The target is the Rho termination factor N-terminal domain-containing protein from Picrophilus oshimae.

Target sequence: MSDKKAREMVNILRYLARKIEENPELCDIIKINISYQGHEKDINVFKMYSENRMDELYGMDLESLKYIMKKYNIRSTRGMDKNDMINAIKSSIEKKYKKGSSFMR

Starting binder sequence: SNKYRVVILVKGENIDEAVFEVVLMLAALISLLASRITGRPPEVRYRVSDDGTVTATVTLDNVTDEEARRIERFVRAILRLMEARVAERERQ

Predicted complex (target, then binder):
Amino acid sequence: MSDKKAREMVNILRYLARKIEENPELCDIIKINISYQGHEKDINVFKMYSENRMDELYGMDLESLKYIMKKYNIRSTRGMDKNDMINAIKSSIEKKYKKGSSFMR
Amino acid sequence: SNKYRVVILVKGENIDEAVFEVVLMLAALISLLASRITGRPPEVRYRVSDDGTVTATVTLDNVTDEEARRIERFVRAILRLMEARVAERERQ
């Protein structure tokens, strides 16, 4: 690691430590989640929705987004870019989630 | 599969200056770390929602098993350090 990059990382760490000491509630408010694509693990978009993690879709590649759309029976049309696919997934999952929970309010 | 796309989500609710700055700085730290481990820059995207949520997404393609383990270990170490600093301050 170059001295310049190491110094930059140390400076960022010191800044973060100071801010957290000044505002301890940040550790409860700020969440970090790490996920992987290309594993053969099941992707559960309903769980992502219920856990408020739908923004993870923006980090997924086209192949993963197409897989989700096929898995959840969401129509994919030619010319859709990543944003189009993400919007279709979010809209469809929100509708299906609300329909599945609409018995009560 | 020996290759991954790694997605790291940093999210802060009830956005104010401190939440915004810490989310950005955590994303910057994770980006520097991921770049060092893989030798290439990640994609970083930011989103601010109407409900007062800020999100940063750090994304890398073609990450090997070893690289993914190193990245995850570092991210979890950051989380443990943050928790340890809070616990230490509350004891005083």

All structures and binding outcomes here were computed, and none was measured experimentally.

## Variant 1: Leu9→Gln

The Leu9→Gln substitution was predicted to be neutral for affinity, so the starting design remained the running best. On the binder's first strand, glutamine gave up leucine's contact with target Glu56 but kept the backbone hydrogen bond to target Asn33. That pairing, which needs no particular side chain, probably mattered more.

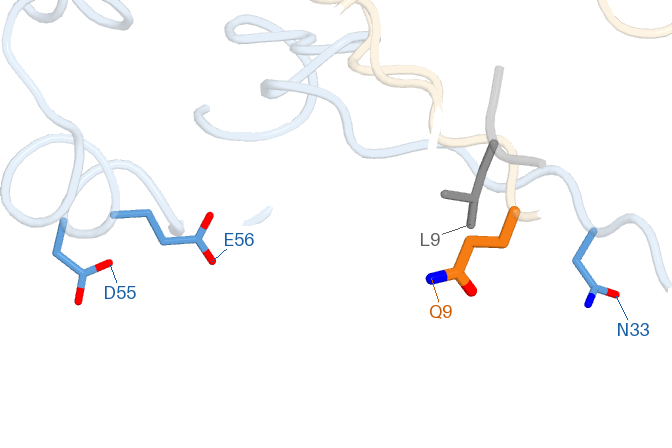
Leu9→Gln near target Asn33, Asp55 and Glu56, with the old side chain gray, the new one orange and target residues blue. Here and below, any dashes link polar atoms that lie close in one sampled model; some don't hold up in repeat predictions, and the text doesn't count them.

## Variant 2: Glu72→Asp

In terms of predicted binding, Glu72→Asp was an improvement, and it was carried forward. Glutamate on the binder's second helix had rested against target Ile34 and hydrogen-bonded to target Tyr36, whereas the shorter aspartate only grazed Ile34. These lost contacts do not explain the gain.

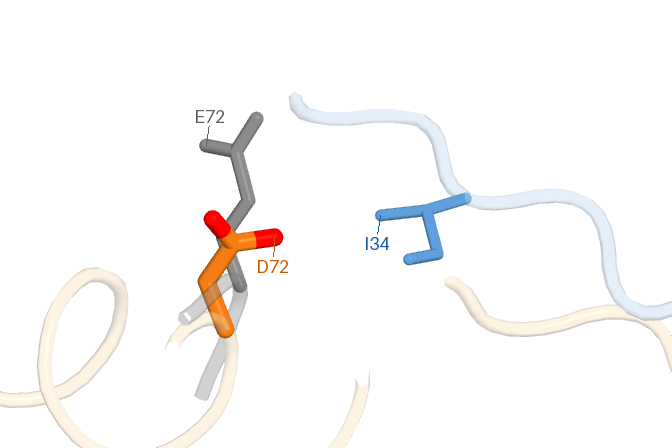
Glu72→Asp beside target Ile34, with the old binder laid onto the new pose.

## Variant 3: Lys3→Thr + Leu32→Tyr + Val86→Tyr

Lys3→Thr + Leu32→Tyr + Val86→Tyr weakened predicted binding. Binder position 3 kept its backbone bond to target Gln37. On the binder's helices, Tyr32 traded target Glu8 for Ile12, and Tyr86 added target Pro24 and a hydrogen bond to Asp28. The bulky rings may have fitted poorly despite their reach, but no edit was isolated.

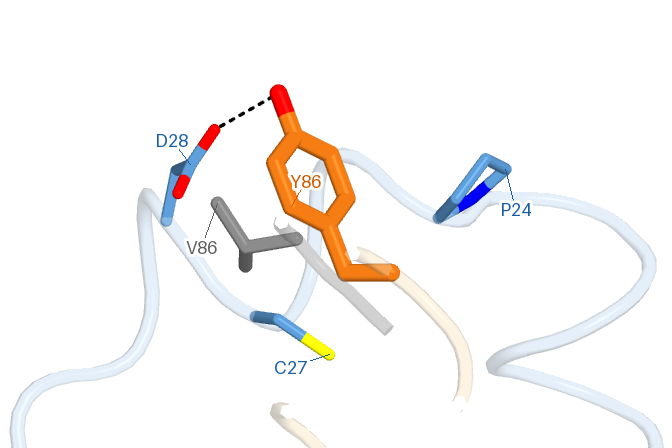
Val86→Tyr with target Pro24, Cys27 and Asp28, the old binder overlaid on the new pose.

## Variant 4: Leu9→Tyr + Asp65→Tyr

The Leu9→Tyr + Asp65→Tyr variant was modelled as looser than the running best. Binder Leu9 had by now paired with the backbone of target Lys31, but Tyr9 returned to Asn33, suggesting a slip in strand register, the alignment of the paired strands. On the binder's second helix, Tyr65 lost aspartate's hydrogen bond to target Tyr36 and met target Glu56 instead.

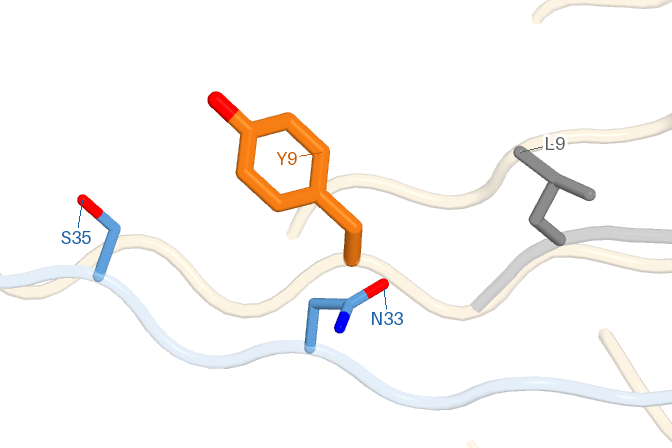
Leu9→Tyr with target Asn33 and Ser35, the old binder overlaid on the new pose.

## Variant 5: Asn2→His + Tyr4→Lys

The Asn2→His + Tyr4→Lys substitutions reduced predicted affinity. Binder Asn2 had hydrogen-bonded to target Tyr36, and binder Tyr4 had lain against target Ile34 and Tyr36. Histidine found no lasting partner, and lysine only brushed target Gln37. Taking an aromatic ring off this hydrophobic patch was a plausible cost.

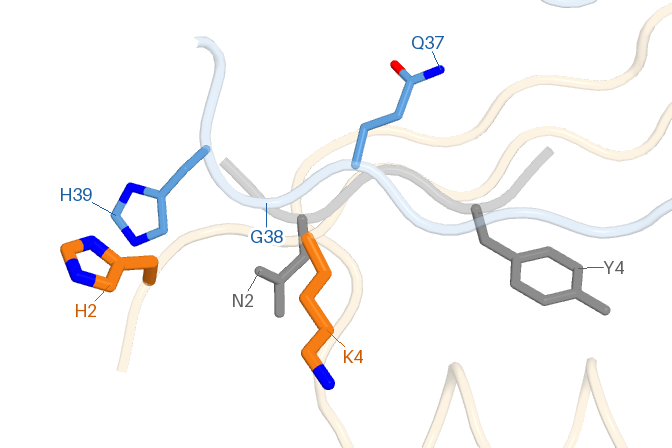
Asn2→His + Tyr4→Lys near target Gln37, Gly38 and His39, the old binder overlaid on the new pose.

## Variant 6: Leu9→Tyr + Ala68→Leu

For computed binding, Leu9→Tyr + Ala68→Leu was a step backward from the running best. Position 68, on the binder's second helix, touched target Tyr36 with either side chain. Binder Tyr9 again paired with target Asn33 in place of Lys31. The repeat cast suspicion on this tyrosine, although it was never tried alone.

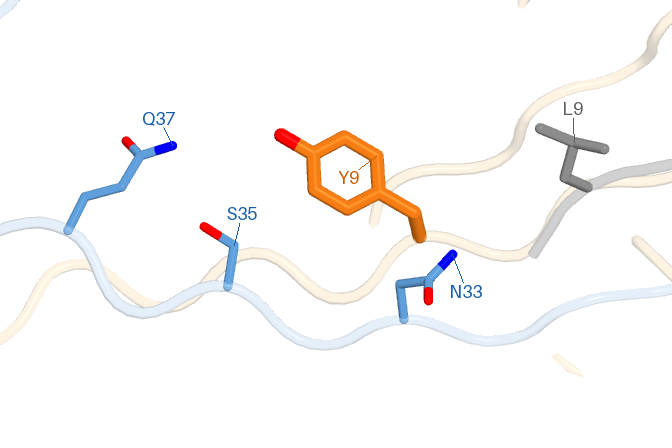
Leu9→Tyr with target Asn33, Ser35 and Gln37, the old binder overlaid on the new pose.

## Variant 7: Asn2→Asp + Val10→Ala

Asn2→Asp + Val10→Ala was predicted to weaken binding. Binder Asp2 lost the hydrogen bond to target Tyr36 and hardly reached it. At the far end of the binder's first strand, alanine kept only a trace of valine's contact with target Ile30. Thinner packing at either end could have been responsible.

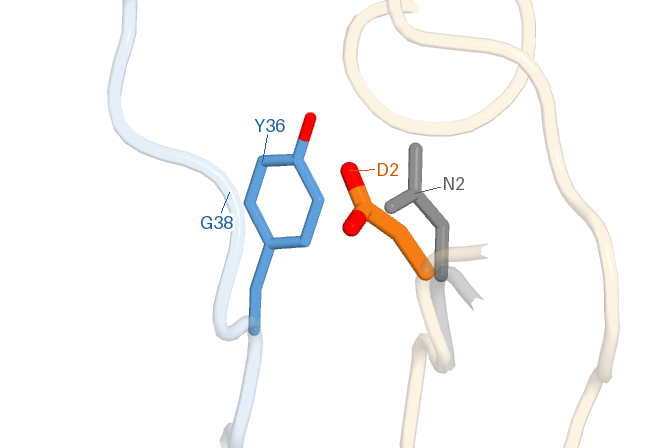
Asn2→Asp near target Tyr36 and Gly38, the old binder overlaid on the new pose.

## Variant 8: Arg76→Tyr + Met82→Ala

With Arg76→Tyr + Met82→Ala, the binder was expected to be far looser than the running best. On its second helix, Arg76 had leaned on target Ile34 and Met82 on target Cys27. Tyrosine made no stable contact, and alanine scarcely reached Cys27. The helix may need long, flexible side chains to reach these nonpolar residues.

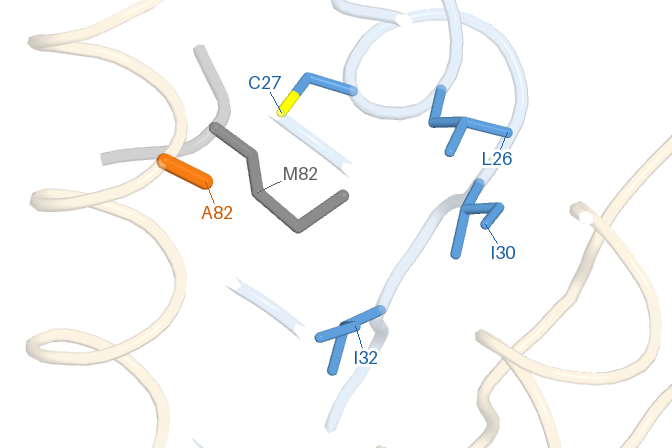
Met82→Ala among target Leu26, Cys27, Ile30 and Ile32.

## Variant 9: Arg5→His + Leu33→Lys

The Arg5→His + Leu33→Lys substitutions lowered computed affinity. Binder position 5 switched its backbone pairing from target Ser35 to Gln37, its partner in the starting design, and gained contacts with target Gly59, Met60 and Asp61. On the binder's first helix, Lys33 met target Met9 as leucine had. The altered register, or a charge beside methionine, may have outweighed the additions.

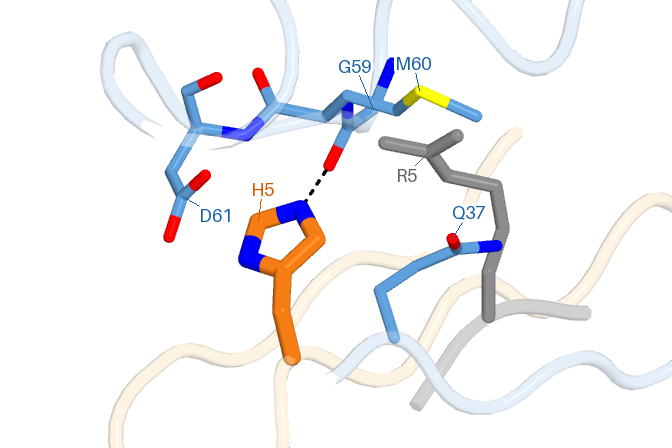
Arg5→His with target Gln37, Gly59, Met60 and Asp61, the old binder overlaid on the new pose.

## Variant 10: Leu29→Tyr + Met82→Phe + Arg89→Tyr

In predicted binding, Leu29→Tyr + Met82→Phe + Arg89→Tyr fell behind the running best. On the binder's helices, position 29 still met target Met9, Ile12 and Leu13, and position 89 still met target Pro24. Binder Phe82 spread beyond target Cys27 to Ile20, Ile30 and Ile32. The contacts leave the decline unexplained.

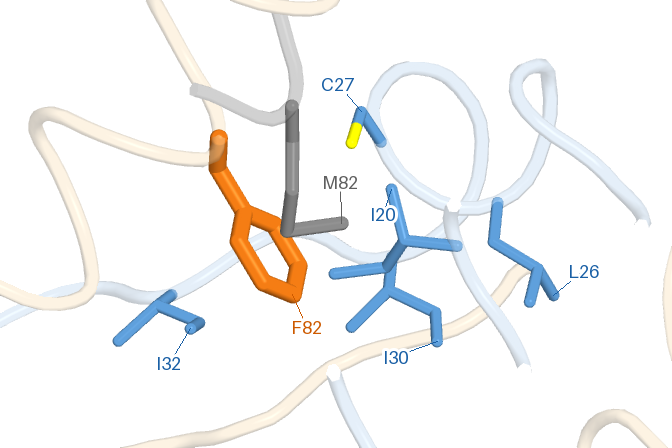
Met82→Phe among target Ile20, Leu26, Cys27, Ile30 and Ile32.

## Variant 11: Lys3→Arg + Ala28→Lys

Lys3→Arg + Ala28→Lys improved predicted binding, and both edits joined Asp72 in the running best. Binder Arg3 preserved the backbone bond to target Gln37. On the binder's first helix, Lys28 settled against target Ile12, which alanine had only skimmed. Lysine's long hydrocarbon stem may have filled a gap, though arginine could also have contributed.

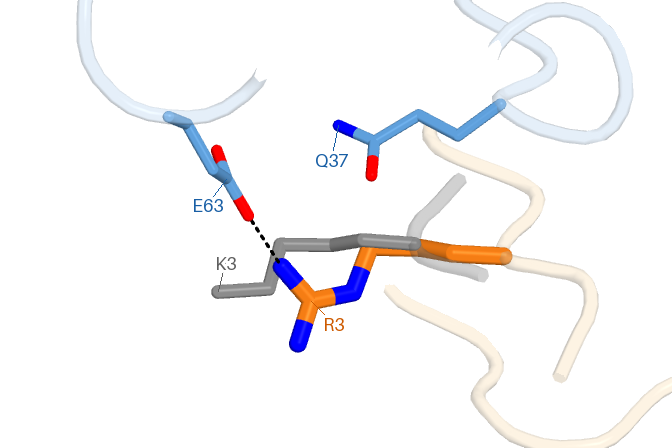
Lys3→Arg with target Gln37 and Glu63.

## Variant 12: Val6→Ile + Asn14→Asp + Asp72→Glu

The Val6→Ile + Asn14→Asp + Asp72→Glu variant was predicted to bind more loosely than the new running best. Binder Ile6 and the restored Glu72 both engaged target Ile34 and Tyr36, while binder loop residue 14 let go of target Ile29. The pose shifted, with binder Arg5 replacing Arg3 opposite target Gln37 and binder Tyr4 leaving Ile34. The local gains perhaps came at the price of a better strand alignment.

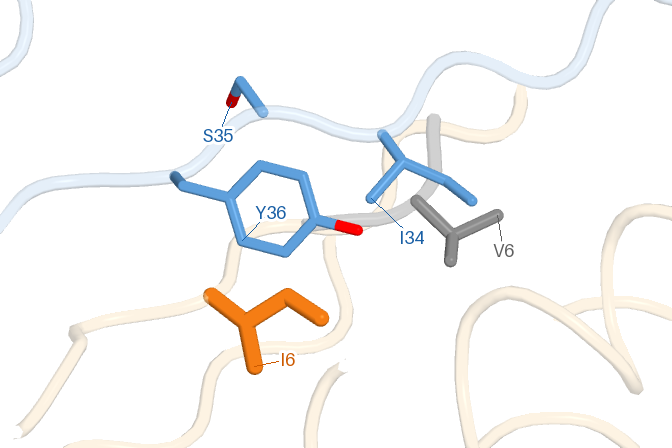
Val6→Ile with target Ile34, Ser35 and Tyr36, the old binder overlaid on the new pose.

## Variant 13: Leu32→His + Arg89→Ile

The Leu32→His + Arg89→Ile substitutions sharply reduced modelled affinity. Binder His32 kept leucine's neighbours, target Glu8 and Met9, and added a hydrogen bond to Glu8. Binder Ile89 reached target Ile20 and Glu21 as well as Pro24. These contacts do not account for so large a loss, though removing a positive charge near target Glu21 may have mattered.

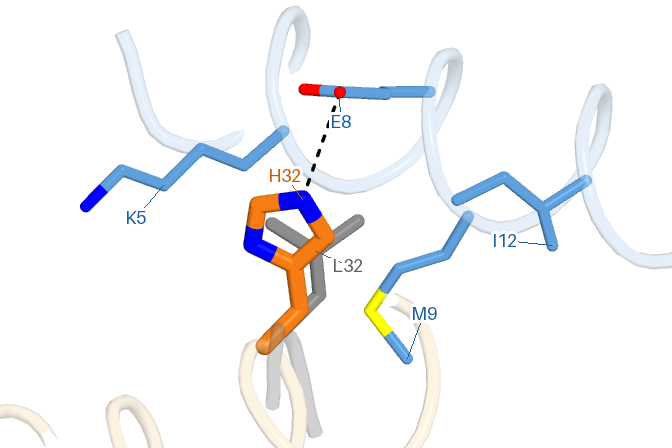
Leu32→His with target Lys5, Glu8, Met9 and Ile12.

## Variant 14: Arg36→Gln + Arg76→Ala

In terms of modelled binding, Arg36→Gln + Arg76→Ala was a setback. On the binder's first helix, position 36 exchanged faint contacts with target Lys5, Ala6 and Met9 for one with Met1. Binder Ala76 lost target Ile34, and the pose moved, again pairing binder Arg5 with target Gln37. Together with variant 8, this suggested that Arg76 helped seat the binder.

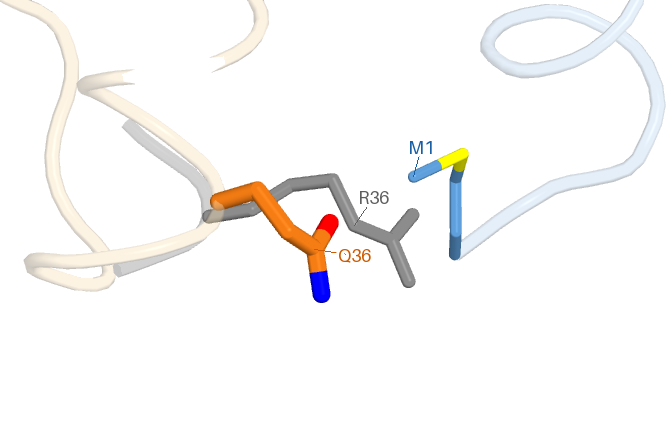
Arg36→Gln with target Met1, the old binder overlaid on the new pose.

## Variant 15: Asn2→Ser + Tyr4→Phe + Leu81→Phe

Asn2→Ser + Tyr4→Phe + Leu81→Phe strengthened computed binding, and all three edits were kept. Binder Ser2 lay against target Tyr36, Gly38 and His39 without asparagine's hydrogen bond, so that bond appeared dispensable. Binder Phe4 held target Ile34 and Tyr36 as tyrosine had. On the second helix, binder Phe81 reached target Leu13 and Ala17, where leucine had made no lasting contact. This added hydrophobic packing is a plausible explanation, but it was not tested separately.

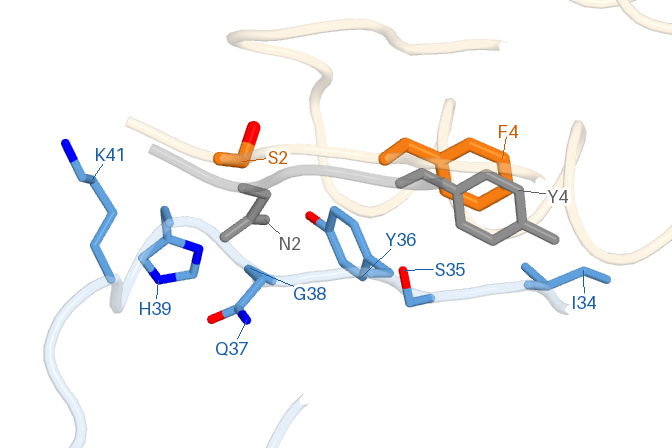
Asn2→Ser + Tyr4→Phe beside target Ile34 through His39 and Lys41.

## Variant 16: Glu21→Met + Leu33→Lys + Leu79→Ala

The Glu21→Met + Leu33→Lys + Leu79→Ala variant was predicted to be on par with the running best and was not kept. Binder Met21 lost the hydrogen bond to target Tyr15, and binder Ala79 lost target Ile32. New contacts, from binder Val19 to target Leu26 and binder Phe74 to target Met9, may have compensated. Binder Lys33 still touched Met9, and its tolerance here pointed tentatively to Arg5→His as the liability in variant 9.

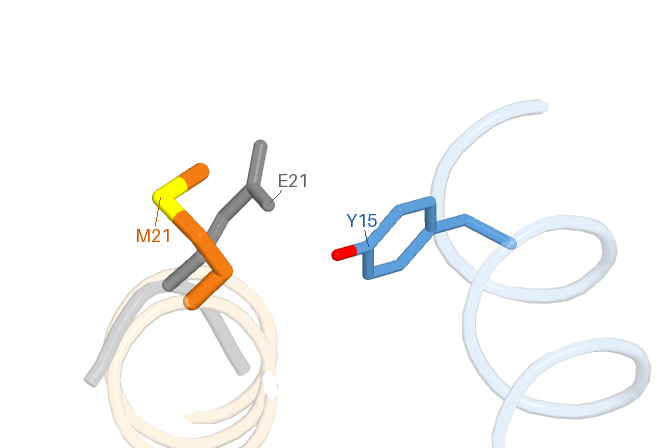
Glu21→Met beside target Tyr15.

## Variant 17: Met25→Gln

The Met25→Gln substitution left predicted affinity about the same, and the running best stood. On the binder's first helix, glutamine stayed against target Tyr15 but lost target Ile12, while binder Glu21 parted from Tyr15. This part of the interface seemed to tolerate a polar side chain of similar length.

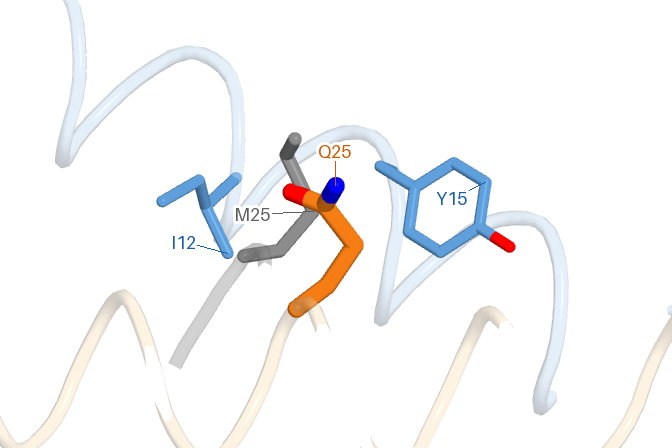
Met25→Gln with target Ile12 and Tyr15.

## The final design and what the target favors

The overall best was variant 15, predicted to bind far better than the start and with a confidently modelled interface. It carried Asn2→Ser + Lys3→Arg + Tyr4→Phe + Ala28→Lys + Glu72→Asp + Leu81→Phe.

Final binder sequence: SSRFRVVILVKGENIDEAVFEVVLMLAKLISLLASRITGRPPEVRYRVSDDGTVTATVTLDNVTDEEARRIDRFVRAILRFMEARVAERERQ

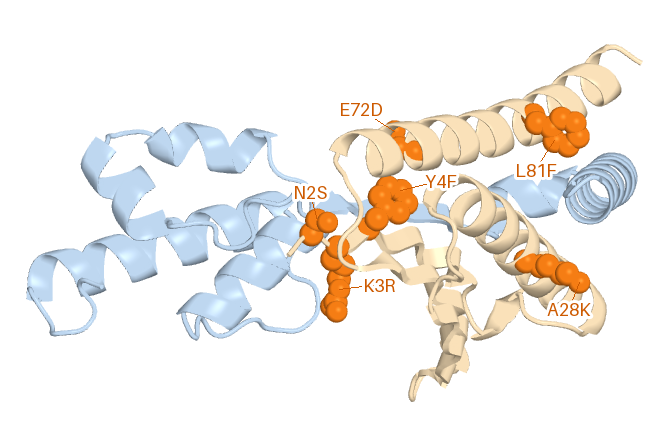
The final complex, with the target pale blue, the binder pale orange and side chains that differ from the start as orange spheres.

The predictions favored a binder strand paired along the target's strand, with binder positions 3, 5, 7 and 9 bonded through the backbone to target Gln37, Ser35, Asn33 and Lys31, respectively. Every variant that slipped back toward the starting register fared worse. Around target Ile34 and Tyr36, the preferred binder had an aromatic ring at 4, arginine at 76 and aspartate at 65 and 72. Only Asp72 earned its place as a single edit, so the other preferences are less certain.

Beside the strand, the predictions favored hydrophobic coverage of the target's helical face. Binder Leu29, Leu32 and the stem of Lys28 together covered target Met9, Ile12 and Leu13, and Lys28 also formed a salt bridge with target Glu8. Binder Phe81 met target Leu13 and Ala17, binder Met82 met target Ile20 and Cys27, and binder Arg85 and Arg89 supplied positive charge near target Glu21. Binder positions 21, 25, 33 and 79 appeared more forgiving.

The predictions argued against tyrosine at binder position 9, alanine at 10 or 82, lysine at 4, and replacing Leu32, Arg76 or Arg89, although each of these was tried only alongside other edits. Extra contacts alone were a poor guide, since several variants gained them and still lost predicted affinity.